Mutating a nanobody against an antibiotic biosynthesis monooxygenase

The target was an antibiotic biosynthesis monooxygenase from the Bacteroidota/Chlorobiota group, possibly a single domain of the protein, and the binder was a nanobody of 112 residues. Every structure and outcome described here was computed, not measured.

Target sequence: MPKPLIRIVTMTFRPECAAAFVQLFDSVSDRIRRSPGCRHLTLLRDVDHPARFTTYSVWDSQDHLDDYRATTLFETTWKETKSMFAEPPVATSYVVERSDGAITSNQPLAGT

Starting nanobody: EVQLVESGGGLVQAGGSLRLSCVASGIIVSKSLIAWYRQPPGNERDWVATIYRDATAYADSVKGRFTVSRDNAKNTLYLQMNSLEPEDTATYYCWDLKEKIWGQGTLVTVSS

Backbone model:
Amino acid sequence: MPKPLIRIVTMTFRPECAAAFVQLFDSVSDRIRRSPGCRHLTLLRDVDHPARFTTYSVWDSQDHLDDYRATTLFETTWKETKSMFAEPPVATSYVVERSDGAITSNQPLAGT
Amino acid sequence: EVQLVESGGGLVQAGGSLRLSCVASGIIVSKSLIAWYRQPPGNERDWVATIYRDATAYADSVKGRFTVSRDNAKNTLYLQMNSLEPEDTATYYCWDLKEKIWGQGTLVTVSS
Repeated sequence: MPKPLIRIVTMTFRPECAAAFVQLFDSVSDRIRRSPGCRHLTLLRDVDHPARFTTYSVWDSQDHLDDYRATTLFETTWKETKSMFAEPPVATSYVVERSDGAITSNQPLAGT
Repeated sequence: EVQLVESGGGLVQAGGSLRLSCVASGIIVSKSLIAWYRQPPGNERDWVATIYRDATAYADSVKGRFTVSRDNAKNTLYLQMNSLEPEDTATYYCWDLKEKIWGQGTLVTVSS
């Protein structure tokens, strides 16, 4: 049984762009969450750096993540997001080594 | 081609108010990240405020005194400046993130 993939992307924005990034994320997050194989999508803000955000997403496989990253949705969103960076982003993928199973469960969709 | 034209600058006494306009052509302001910057005499340009879709953000020095807004029908942004202080004296510019285009600026002088 293939293990789910966890994708963690940390982005540091220029201060003038931080609120704009959150608005952009809100405008696309539902479509990203509904991508084939996407189980979970959360946006985190660094408590010590208010313009630093991390996306935490869970995918059925690397292939599902790769397919999402090849979509027009990803291409247009990322191009706009890149223009707002103060520093290069850091992205890492993981498989779960140990957990109680909650981290890979499907996230309930908003309004359902 | 993209153009940004600022207007509404002038001389005002401390405690006064002023509204700046930024008329855009070649871009749609409702779909753009546009920011106000200011350049005090002899200094670098400082970020003042940003508007992106429904999100706004302000530099700490202007929070509560300045308000950014737009009129989509006129393709125009506004900067409402209240409770003006001598430290607000600067040339004010609008700036478009995507095209990296500046306007020509409008001078605001706040006298004590």

The starting design had no well-defined position on the target, so its modelled contacts could not be trusted. Each trial mutated the running best, initially this design, and was compared with it. Mutations are always in the nanobody, whose residues are numbered sequentially along the chain rather than by an antibody scheme.

Trial 1. Ala55→Phe, in CDR2, was predicted to impair binding. It exchanged a methyl group for an aromatic ring, which can bury much more surface if it finds a partner. The nanobody lacked a reliable placement both before and after, so contacts could not explain the decline, and the mutation was dropped.

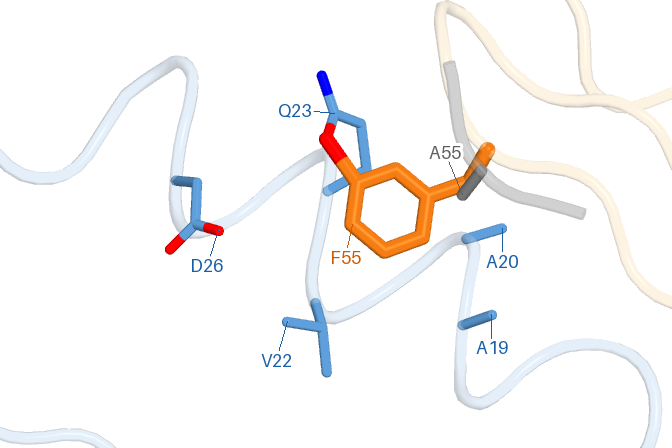
Ala55→Phe with target Ala19, Ala20, Val22, Gln23 and Asp26; in the close-ups, old side chains are gray, new ones orange and target residues blue. Each close-up shows one of several predicted models, with close polar atoms joined by dashes; the description keeps to bonds found in a majority of the models.

Trial 2. Leu33→Tyr, in CDR1, was expected to reduce affinity. A branched aliphatic side chain became a longer, flatter one tipped with a hydroxyl. The binding mode remained uncertain, leaving no specific interaction to blame, and Leu33 stayed.

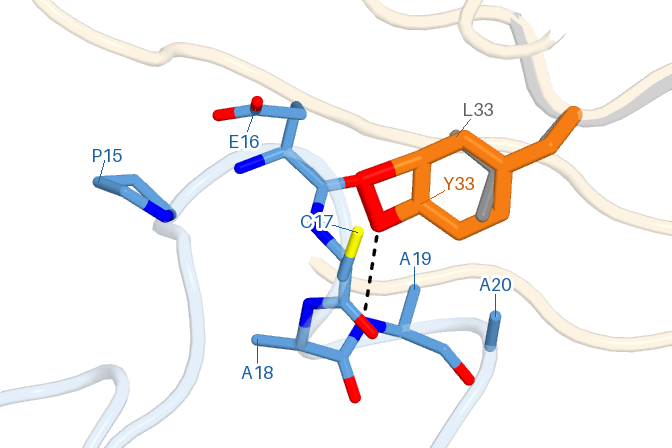
Leu33→Tyr with target residues Pro15 to Ala20, the old binder superimposed on the new pose.

Trial 3. With Leu33→Phe, predicted affinity decreased. This variant also failed to settle on the target. Since phenylalanine is tyrosine without the hydroxyl, that polar group was probably not the only difficulty in trial 2. The starting design remained the running best.

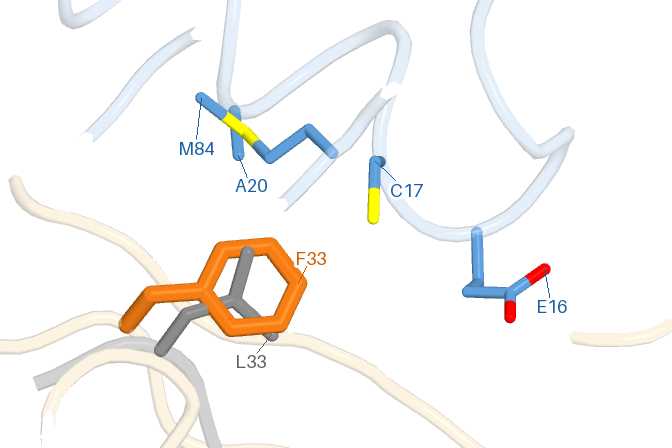
Leu33→Phe with target Glu16, Cys17, Ala20 and Met84.

Trial 4. Asp54→Leu, in CDR2, was predicted to be damaging. It replaced a negative charge with a hydrophobic group of similar size. Aspartate often stabilizes tight turns, so the loop may have suffered, but neither version had dependable contacts to support an explanation. Asp54 was retained.

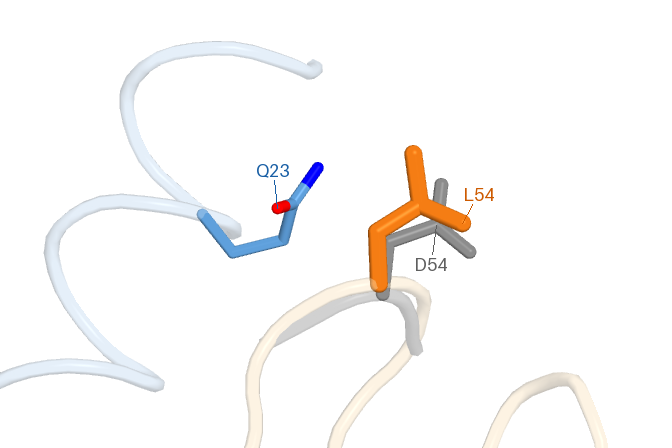
Asp54→Leu with target Gln23.

Trial 5. The variant combining Leu33→Tyr in CDR1 with Leu97→Asn in CDR3 was predicted to bind more weakly. One leucine became aromatic and the other small and polar, and the nanobody's position was still unresolved. The tyrosine had already been unfavorable alone, so little could be learned about the asparagine. Both were discarded.

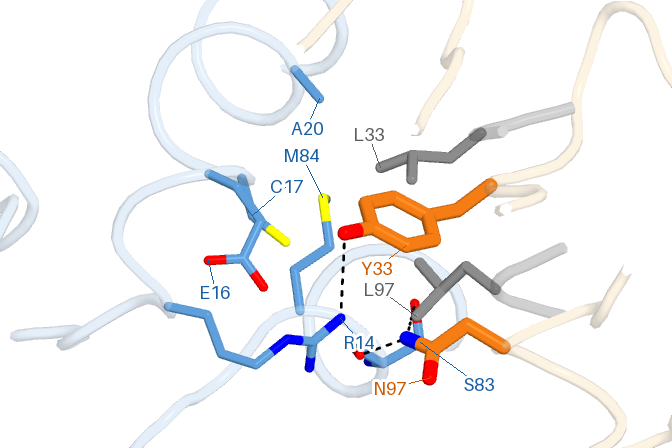
Leu33→Tyr and Leu97→Asn with target Arg14, Glu16, Cys17, Ala20, Ser83 and Met84.

Trial 6. Tyr52→Trp together with Ala55→Phe, both in CDR2, was predicted to improve binding greatly. The previously unplaced nanobody now took up a well-defined position on a helical part of the target. Its Trp52 lay against target Ala20, Gln23, Leu24 and Met84, while its Phe55 covered target Ala19, Ala20 and Gln23. Alanines leave a helix surface low and nonpolar, which plausibly lets broad rings approach closely, and leucine and methionine offer further hydrophobic surface. Phe55 alone had been unfavorable in trial 1, so the tryptophan appeared necessary for the gain, although it was never tested alone and the two may have cooperated. The double mutant became the running best.

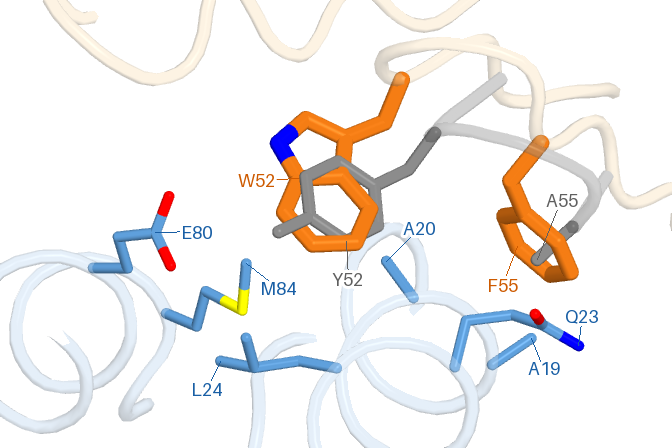
Tyr52→Trp and Ala55→Phe with target Ala19, Ala20, Gln23, Leu24, Glu80 and Met84.

Trial 7. Thr50→Pro with Arg53→Ser, both in CDR2, was expected to reduce affinity sharply. In the running best, Thr50 formed a hydrogen bond to the backbone of target Glu16, and Arg53 formed a salt bridge with target Glu80. Proline cannot donate a hydrogen bond and constrains the main chain, while serine is short and uncharged. The variant lost its defined placement, but either mutation or both could have been responsible. Neither was kept.

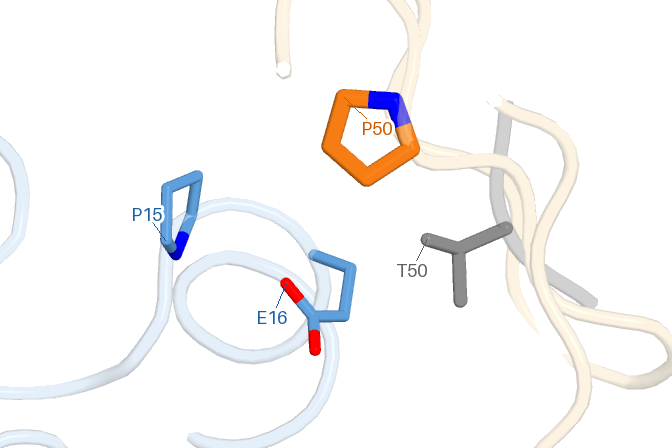
Thr50→Pro with target Pro15 and Glu16, the variant superimposed on the earlier pose.

Trial 8. Ala57→Phe, in CDR2, was predicted to be advantageous. The alanine had only grazed target Ala19, whereas the ring spread across target Ala19, Ala20 and Gln23. The nanobody's Phe55 gave up its contacts with the two alanines but stayed against Gln23. The new ring thus took over part of a neighbor's surface, and the net gain suggests that position 57 was better placed to cover it. This design became the running best.

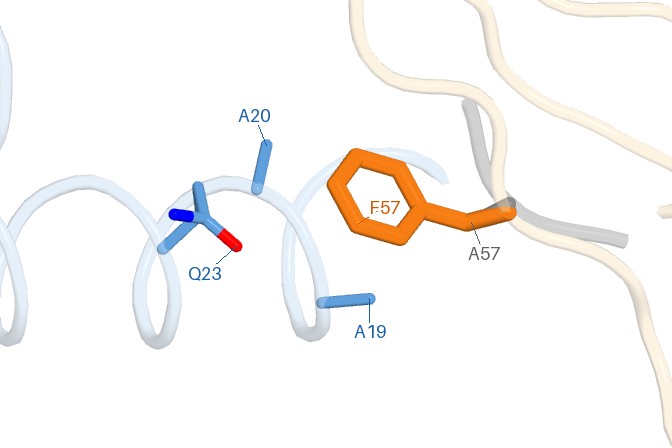
Ala57→Phe with target Ala19, Ala20 and Gln23.

Trial 9. Predicted affinity decreased steeply with Thr50→Asp in CDR2. The threonine's hydrogen bond to the backbone of target Glu16 disappeared along with any reliable docking. Aspartate lacks the hydroxyl and would bring a negative charge close to that glutamate. Both aspartate and the proline of trial 7 are consistent with a need for a small, neutral hydrogen-bonding group here, though only this trial isolated the position. Thr50 stayed.

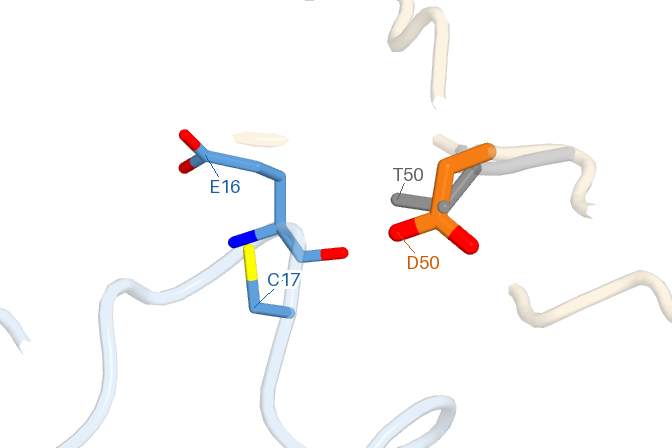
Thr50→Asp with target Glu16 and Cys17, the variant superimposed on the earlier pose.

Trial 10. Ile34→Met, in CDR1, was expected to enhance affinity. Neither side chain touched the target consistently, so the contacts did not explain the gain. This position usually faces into a nanobody's core, and a flexible, unbranched methionine may have adjusted the neighboring Leu33 and Ala35, which did meet the target. The mutation was carried forward into the running best.

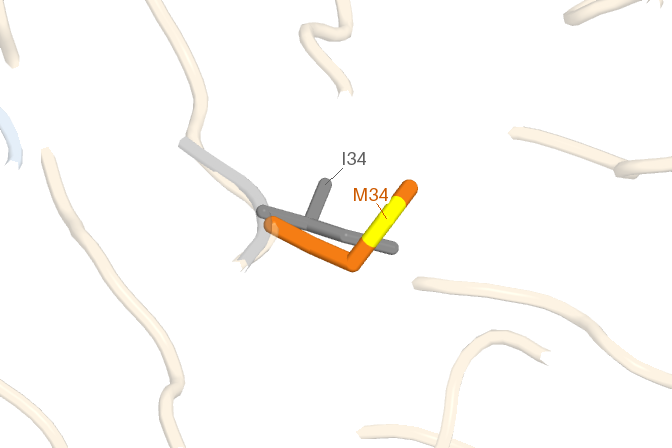
Ile34→Met, with no target residue near enough to be drawn.

Trial 11. Phe55→Val in CDR2 with Leu97→Tyr in CDR3 was predicted to be severely damaging. The nanobody's Phe55 had rested against target Gln23, and its Leu97 against target Cys17 and Met84, whose sulfur-containing side chains suit an aliphatic partner. Afterwards, the complex had no trustworthy arrangement. Valine may have been too short to reach, or tyrosine too bulky to fit, and the trial could not separate these possibilities. Both mutations were rejected.

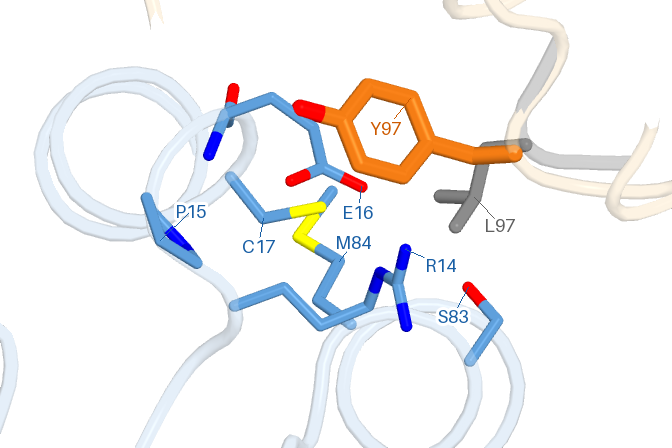
Leu97→Tyr with target Arg14, Pro15, Glu16, Cys17, Ser83 and Met84, the variant superimposed on the earlier pose.

Trial 12. Val29→Ile, in CDR1, was predicted to be tolerated, leaving binding essentially unchanged. Neither residue made a lasting contact with the target, and one extra methylene group away from the interface would be expected to matter little. The running best kept Val29.

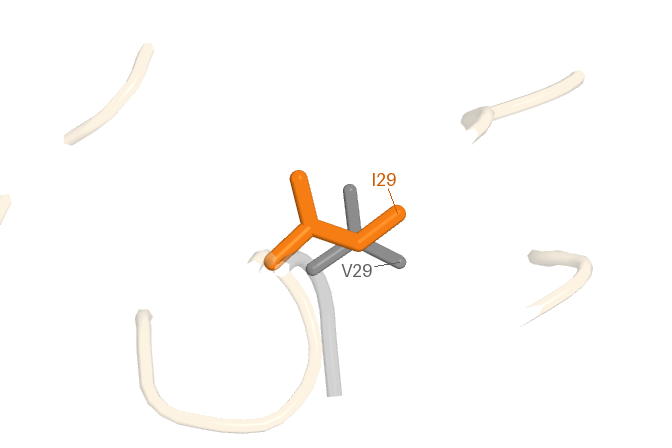
Val29→Ile, with no target residue near enough to be drawn.

Trial 13. Leu33→Phe, this time in the CDR1 of the running best, was predicted to impair binding severely. Unlike in trial 3, there was a known contact to lose: the leucine sat against target Cys17. With phenylalanine, the nanobody could no longer be placed with confidence. The ring preserved hydrophobicity, so its size or rigid shape was the likelier problem. Leu33 was retained.

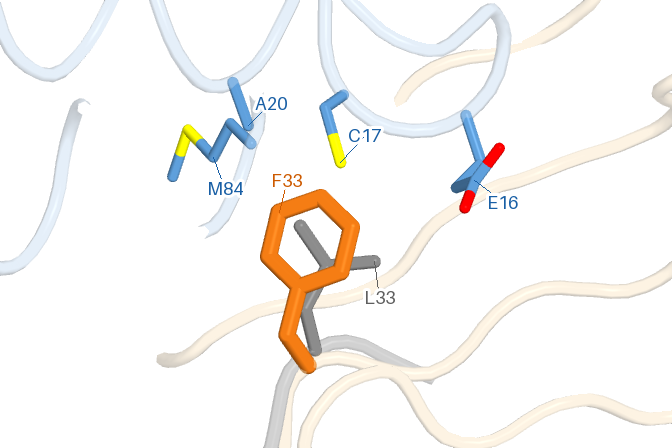
Leu33→Phe with target Glu16, Cys17, Ala20 and Met84, the variant superimposed on the earlier pose.

Trial 14. The CDR1 variant Leu33→Arg was predicted to bind far more weakly. The leucine's contact with target Cys17 gave way to an uncertain binding mode. Although the site includes target Glu16 and Glu80, a long, charged side chain seemed a poor match for this nonpolar spot. Tyrosine, phenylalanine and arginine are all larger than leucine, so limited room would fit every result at this position. The mutation was dropped.

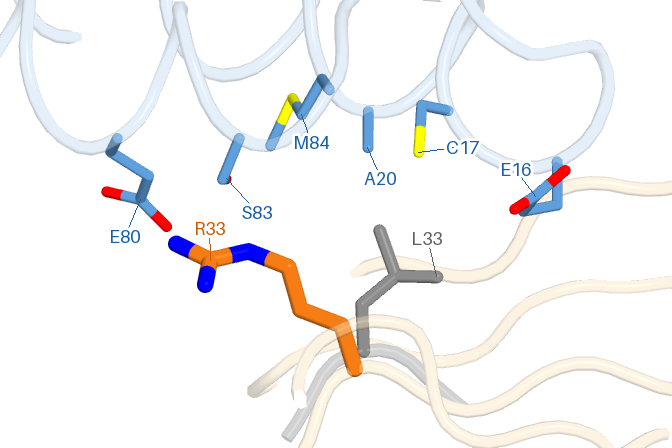
Leu33→Arg with target Glu16, Cys17, Ala20, Glu80, Ser83 and Met84, the variant superimposed on the earlier pose.

Trial 15. Arg53→Tyr, in CDR2, was expected to reduce affinity greatly. It removed the salt bridge with target Glu80, and the nanobody no longer held a definite position. Tyrosine can form hydrogen bonds but, like the serine of trial 7, offers no positive charge. This single mutation therefore suggested that the charge pairing was an important anchor, and Arg53 stayed.

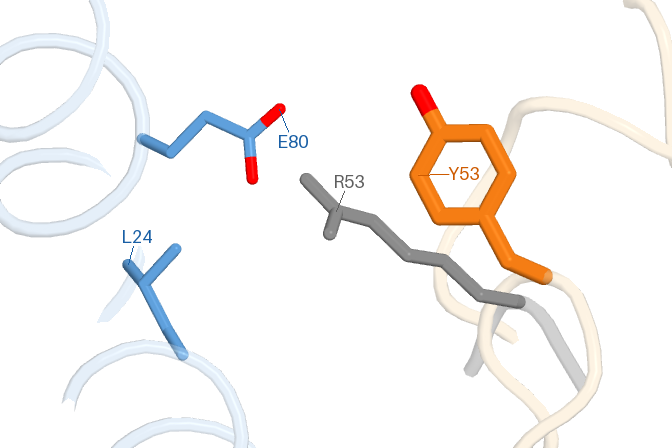
Arg53→Tyr with target Leu24 and Glu80.

Trial 16. With Ala35→Ser in CDR1 and Phe57→Asn in CDR2, predicted affinity decreased drastically. The nanobody's Ala35 had nestled against target Glu16, and its Phe57 had covered target Ala19, Ala20 and Gln23. Both positions became polar, and the docking became unreliable. Losing the ring that helped in trial 8 was a plausible cause, but a hydroxyl in the close quarters around position 35 may also have contributed. Neither mutation was adopted.

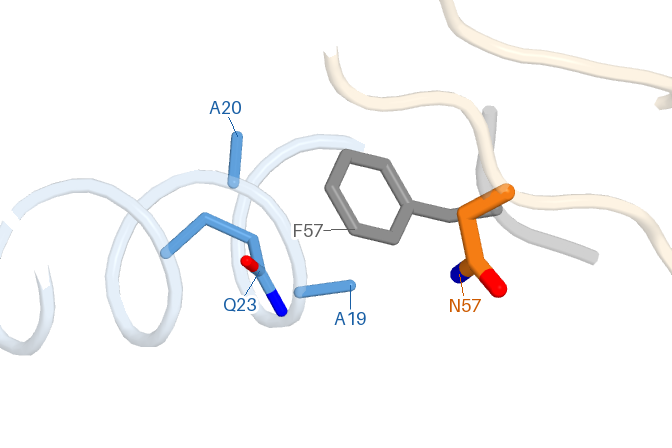
Phe57→Asn with target Ala19, Ala20 and Gln23.

The best design overall came from trial 10 and carried Ile34→Met, Tyr52→Trp, Ala55→Phe and Ala57→Phe. It was predicted to bind far more tightly than the starting nanobody, through a confidently modelled interface.

Final nanobody: EVQLVESGGGLVQAGGSLRLSCVASGIIVSKSLMAWYRQPPGNERDWVATIWRDFTFYADSVKGRFTVSRDNAKNTLYLQMNSLEPEDTATYYCWDLKEKIWGQGTLVTVSS

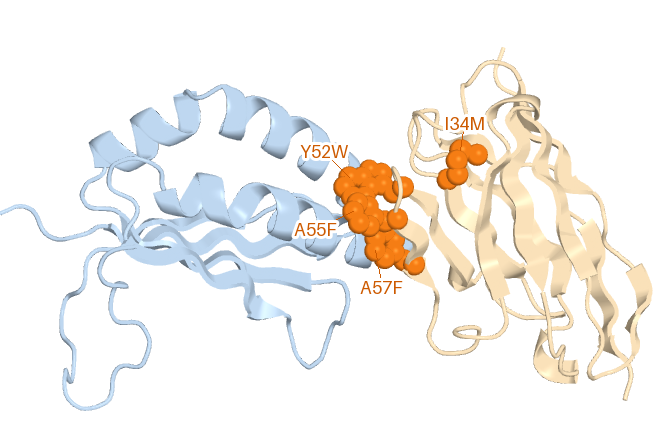
The whole final complex, with the target pale blue, the nanobody pale orange and the side chains that differ from the start as orange spheres.

Against this target, the predictions favor aromatic CDR2 side chains over the helical surface formed by target Ala19, Ala20, Gln23, Leu24 and Met84. The nanobody's Trp52 spanned much of it and also touched and hydrogen-bonded to target Glu80. Its Phe57 covered the alanines and Gln23, with Phe55 also against Gln23. Beside this patch, the predictions favor leucine-sized hydrophobic groups: binder Leu33 against target Cys17 and, on less direct evidence, binder Leu97 against target Cys17 and Met84.

The models also favor suitable partners for two target glutamates. Glu80 paired with the positive charge of binder Arg53. Glu16 formed a backbone hydrogen bond with binder Thr50 and further hydrogen bonds with binder Tyr37, in the framework, and Trp95, in CDR3, while binder Ala35 and Trp47 lay against it. Trp47 also met target Pro15, and Trp95 reached target Arg14, though neither they nor Tyr37 were tested by mutation. Away from the target, methionine was preferred to isoleucine at binder position 34.

The predictions argue against larger or charged side chains at binder position 33, an acid at 50, and loss of the positive charge at 53. More tentatively, because those mutations came in pairs, they discourage shrinking the rings at 55 and 57, making 35 polar, or replacing the leucine at 97.